Client: The target is the YCII-related domain-containing protein from Actinoplanes sp. ATCC 53533.

Target sequence: MDLRRERPTRVQPAVMTIRPDPSQENPMPLFVLTYGYHDTPLRAERRDDHLAHLGGLEQSGHLVAAGPLADLSGGIILLRADDEPSAQALVDQDPYTQLDVTKDRRLREWRVTVGSVTG

Starting binder: SIEFLQMIIEFLENLLIQLRNYRQRRRREEEGGGEEGEEIDEFIEFIMSFLRRMIRILYAILRALAMA

Consultant: All structures and binding effects discussed here are computed predictions, not measurements.

Client: The first step is E45F with R56K, in the binder's second helix. Binder E45 sits near the like-charged target D100, while R56 forms a salt bridge with target D39 and rests against P41. What happens?

Consultant: Predicted affinity falls sharply. K56 keeps both partners, but F45 finds no steady contact, and the first helix loses its links to target D100 and the T97 backbone. Removing a possible repulsion apparently does not make up for that.

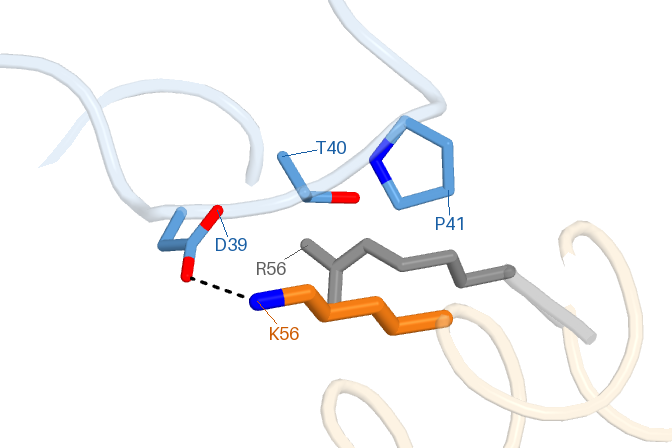
R56K beside target D39, T40 and P41, with the old side chain gray, the new one orange and target residues blue. Only one of the repeated predictions is pictured each time, with dashes for its possible hydrogen bonds; the text counts only contacts that most of the models share.

Client: What about R20N and Q24M, in the first helix? R20 pairs with target D92, hydrogen-bonds to the T97 backbone and touches D100, but lies near the positive R105. Q24 only grazes D92.

Consultant: Predicted affinity rises, and this becomes the parent. N20 hydrogen-bonds to the backbone of target T97 and Q98, and M24 lies against T97. A short, neutral amide may suit this helix end while avoiding repulsion from R105, though either mutation could be responsible.

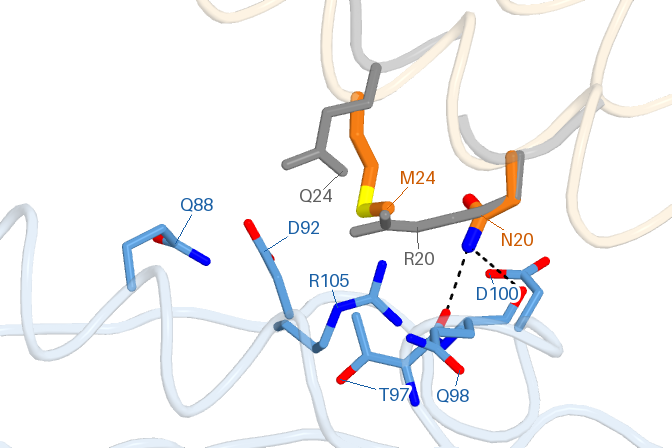
R20N and Q24M with target D92, T97, Q98, D100 and R105.

Client: Next come L19V, E30G and R56K. Neither L19 in the first helix nor E30 in the loop steadily touches the target. R56 engages target D39, T40 and P41.

Consultant: This comes out ahead in the prediction, so all three mutations carry forward. K56 keeps the salt bridge to target D39 and the contact with P41, while V19 and G30 remain uninvolved. The contacts do not explain the gain, but lysine at 56 seems unlikely to have caused the earlier drop alone.

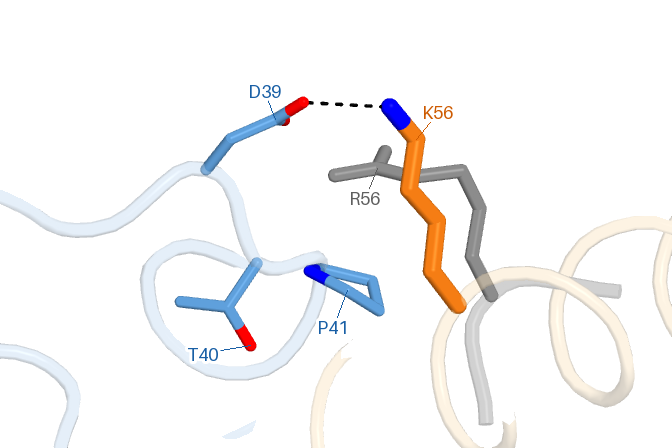
R56K with target D39, T40 and P41.

Client: And R23E with M24F? R23 pairs with target D100 near R105, and M24 now just brushes D92, T97 and R105.

Consultant: The calculation strongly disfavors it. F24 settles against target D92 and T97, but E23 has no steady partner. Reversing the charge beside the acidic D100 probably costs more than the ring adds.

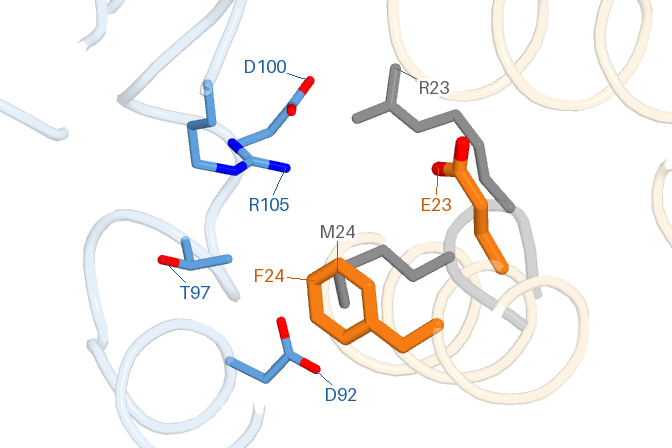
M24F and R23E with target D92, T97, D100 and R105.

Client: How about I17L, R52S and I55Y? I17 touches target Q98 and L99. In the second helix, R52 lies against target H38 and pairs with D100, and I55 meets L42.

Consultant: Predicted affinity decreases steeply. Y55 spreads over target P41, L42 and E45, but L17 loses Q98, and S52 touches only P41. The missing salt bridge may contribute, as may crowding by tyrosine.

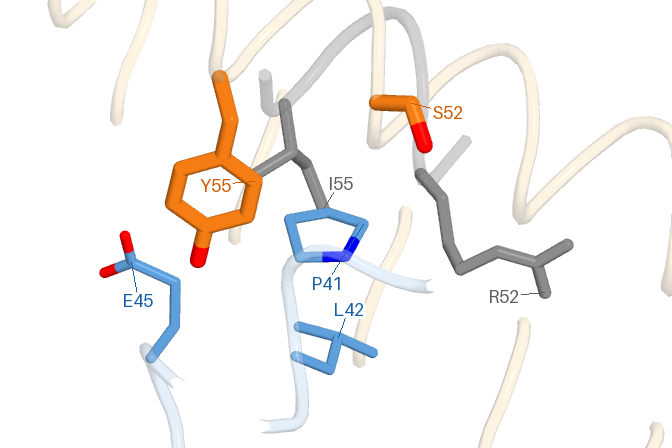
I55Y and R52S with target P41, L42 and E45, the old binder laid onto the new pose.

Client: Take L16K with R63F. L16 rests on target L99, and R63, late in the second helix, barely reaches target E45.

Consultant: It comes out far behind in the prediction. K16 gains a salt bridge to target D100, and F63 has no steady contact. Binder E13, I17 and I55 each lose a partner, suggesting that the new charge pair comes at the expense of the surrounding fit.

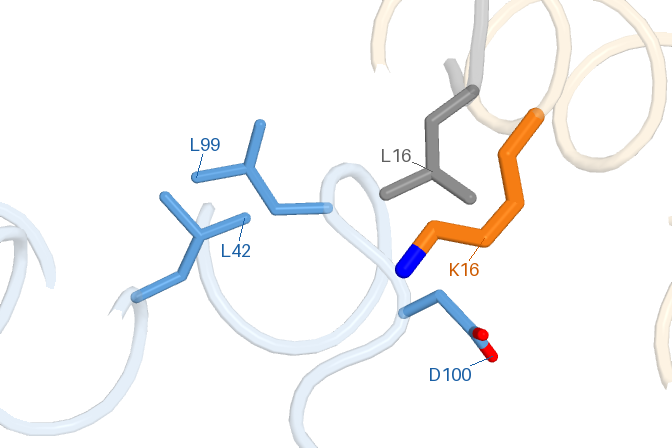
L16K with target L42, L99 and D100.

Client: What of E13P and Y59Q? E13, in the first helix, touches target L42 and pairs with R46. Y59, in the second, covers target P41, L42 and E45.

Consultant: Predicted affinity falls. P13 hardly touches the target, and Q59 hydrogen-bonds to target E45 but leaves L42. Reduced nonpolar contact is a plausible cause, and proline may also disturb the helix.

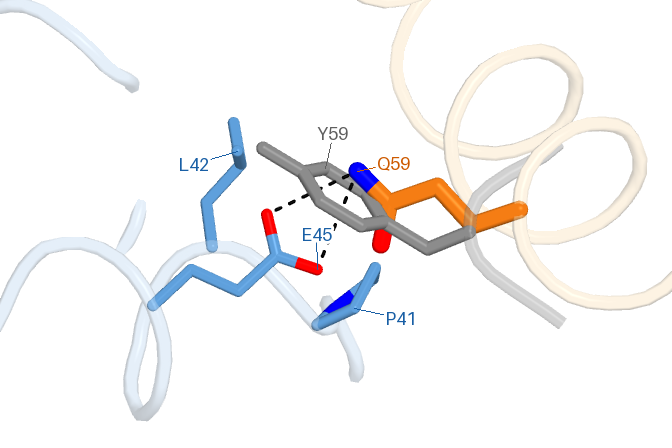
Y59Q with target P41, L42 and E45.

Client: Then E13Q with I55Y? Both parent residues touch target L42, and E13 also pairs with R46.

Consultant: This is heavily disfavored by the calculation, and the binder docks differently. Q13 and Y55 hydrogen-bond to target D92, with Y55 also against P85 and Q88. Both steps with tyrosine at 55 fare badly, hinting that it is too bulky for the original site.

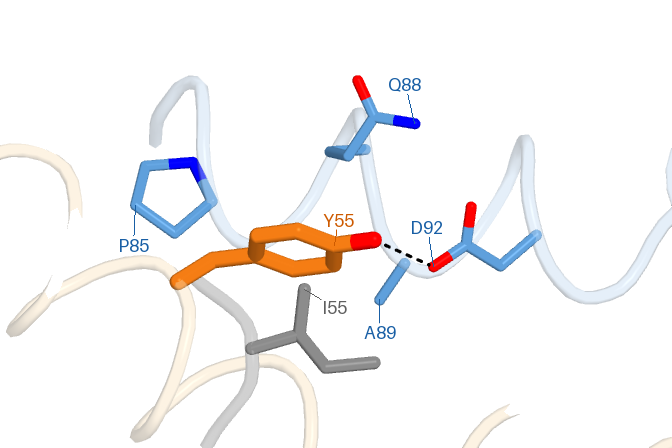
I55Y with target P85, Q88, A89 and D92, the old binder laid onto the new pose.

Client: Consider E13M, R52Q and Y59L. These replace the salt bridges to target R46 and D100, and the ring over P41, L42 and E45.

Consultant: Predicted affinity is essentially unchanged, and the parent stays. M13 lies against target L42, R46 and L99. Q52 hydrogen-bonds to T40 and the L99 backbone, and L59 retains P41 and E45. Neither salt bridge looks indispensable when other contacts replace it.

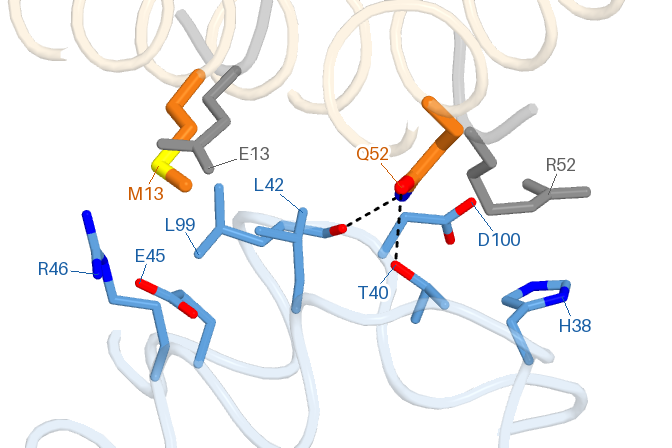
E13M and R52Q with target H38, T40, L42, R46, L99 and D100.

Client: What do I17D, R23E and Y59H do? I17 sits on target Q98 and L99, R23 pairs with D100, and Y59 covers P41, L42 and E45.

Consultant: Predicted affinity falls a long way, and no reliable binding arrangement emerges. Chemically, placing acids beside the nonpolar L99 and the negative D100 of the target looks costly, but that is only an inference.

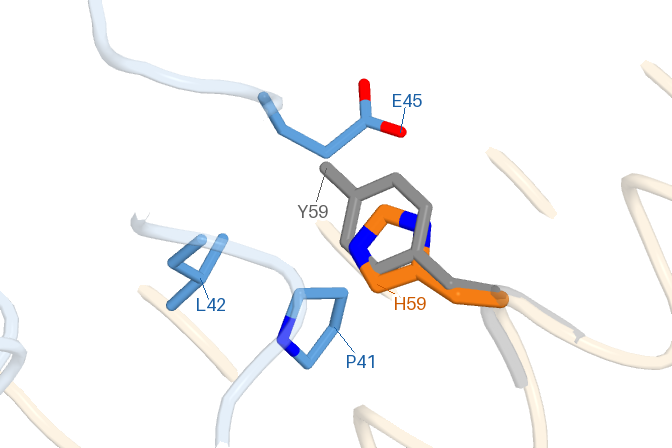
Y59H with target P41, L42 and E45, the variant laid onto the earlier design's pose.

Client: And R23H, I55S and Y59R? The parent residues meet target D100, L42 and the P41 patch, respectively.

Consultant: The variant lands far behind in the prediction. R59 forms a salt bridge with target E45, but H23 and S55 make no steady contact. Uncovering target L42 and releasing the bridge to D100 probably outweigh the new pair.

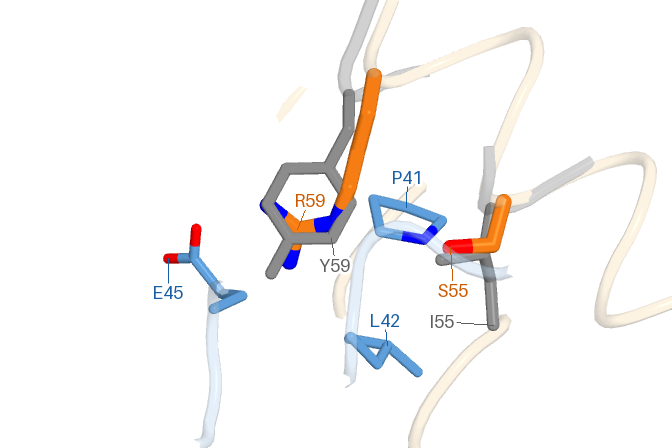
Y59R and I55S with target P41, L42 and E45.

Client: How do E13I and N20L fare? E13 meets target L42 and R46, and N20 bonds to the T97 and Q98 backbone.

Consultant: Predicted affinity decreases greatly, and the binder's placement is uncertain. Leucine's side chain cannot make asparagine's hydrogen bonds, a likely cost, though branched isoleucine at 13 may also fit poorly.

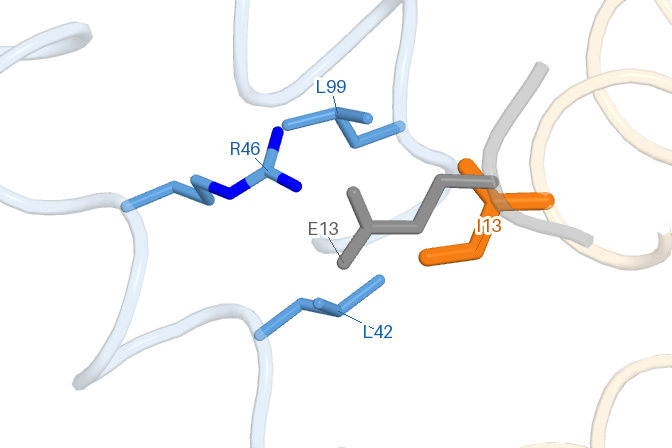
E13I with target L42, R46 and L99.

Client: What about M48R, K56L and Y59P, all in the second helix? M48 touches target D100, K56 pairs with D39, and Y59 covers P41, L42 and E45.

Consultant: The calculation disfavors this by a wide margin. R48 pairs with target D100, but binder R23 loses its own bridge there. L56 gives up D39, and P59 has no steady contact. Proline may distort the helix as well.

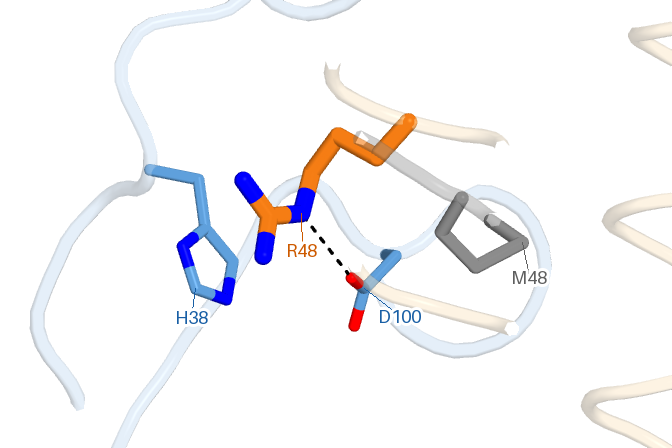
M48R with target H38 and D100, the old binder laid onto the new pose.

Client: Suppose we take Y59K with R63I. Y59 spans target P41, L42 and E45, and R63 just skims that glutamate.

Consultant: Predicted affinity falls markedly. K59 pairs with target E45, I63 has no steady partner, and neither position 55 nor 59 touches L42. As with arginine at 59, a salt bridge seems a poor trade for nonpolar contact.

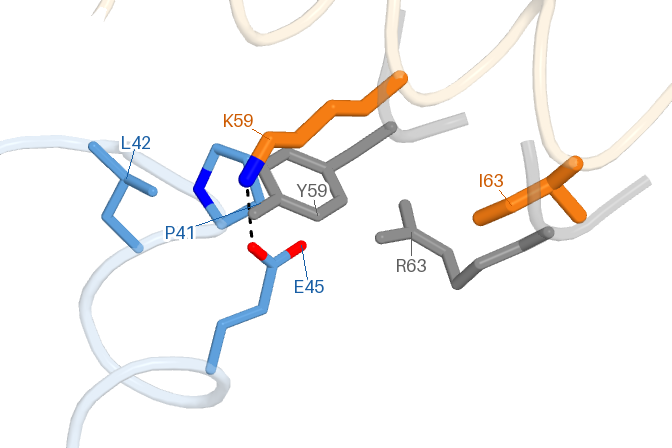
Y59K and R63I with target P41, L42 and E45.

Client: And L16W, R23M and M48I? L16 rests on target L99, while R23 and M48 both engage D100.

Consultant: This trails far behind in the prediction, with no dependable docking position. Tryptophan may crowd target L99, and methionine cannot supply a charge for D100, but the effects cannot be separated.

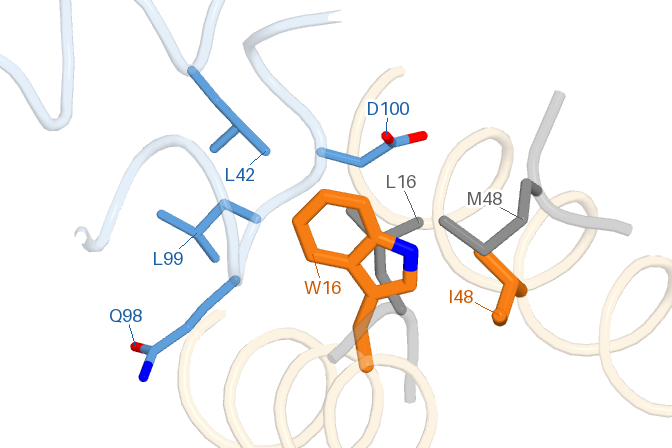
L16W and M48I with target L42, Q98, L99 and D100.

Client: What happens with E13R, N20H and R63Q? E13 pairs with target R46, N20 bonds to the T97 and Q98 backbone, and R63 grazes target E45.

Consultant: Predicted affinity decreases sharply. R13 pairs with target E45 but sits near the positive R46, H20 shifts its hydrogen bond to the D92 backbone, and Q63 has no steady contact. Binder R23 also loses D100, so repulsion and a displaced first helix may both contribute.

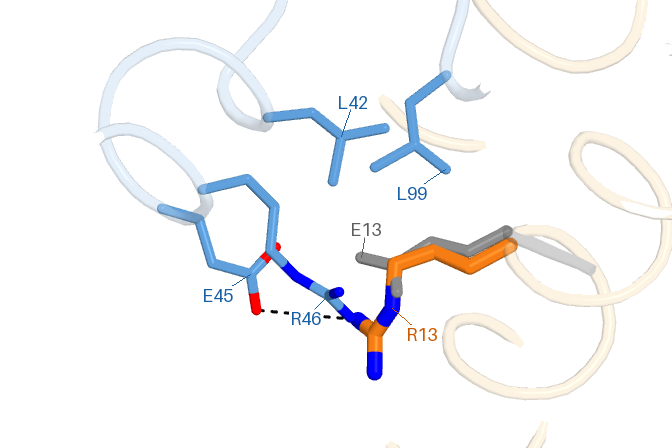
E13R with target L42, E45, R46 and L99.

Client: How about R23T with Y59F? R23 pairs with target D100, and Y59 lies over P41, L42 and E45.

Consultant: It is disfavored by the calculation. F59 keeps the same partners, while T23 has none. That points to the lost salt bridge, although the tyrosine hydroxyl could matter too.

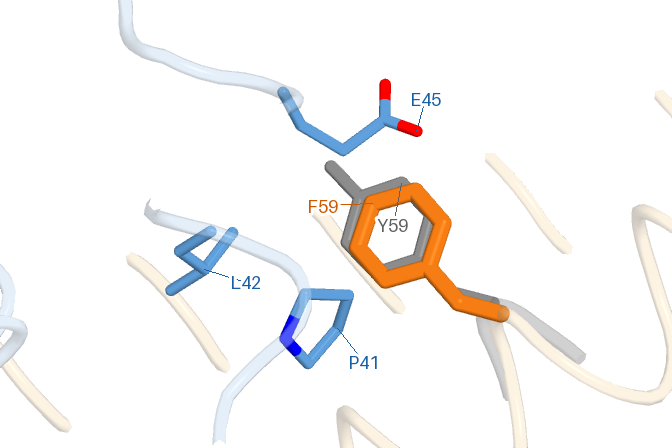
Y59F with target P41, L42 and E45.

Client: Which design is best overall?

Consultant: The one from step three, carrying L19V, R20N, Q24M, E30G and R56K. Its predicted affinity is far above the starting binder's, and its interface is modelled with confidence.

Final binder: SIEFLQMIIEFLENLLIQVNNYRMRRRREGEGGGEEGEEIDEFIEFIMSFLRRMIKILYAILRALAMA

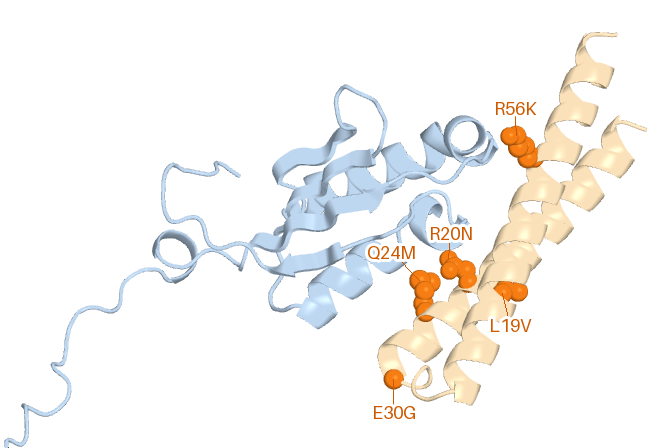
The final complex, with the target pale blue, the binder pale orange and side chains that differ from the start as orange spheres.

Client: So what does this target want from a binder?

Consultant: The predictions favor nonpolar cover for target P41, L42 and L99, supplied by binder L16, I17, I55 and Y59. They favor a small amide at binder position 20 for the T97 and Q98 backbone, and positive side chains at 23 and 56 for target D100 and D39, with M48 also against D100. Binder E13 and R52 pair with target R46 and D100, though methionine and glutamine are tolerated there alongside leucine at 59.

The calculations argue against removing R23, putting charges at 16, 17 or 59, adding bulk at 16, 20 or 55, and placing proline in either helix. Every step combines mutations, so these preferences are inferred from patterns, the clearest being that a new salt bridge does not compensate for disrupting the existing fit.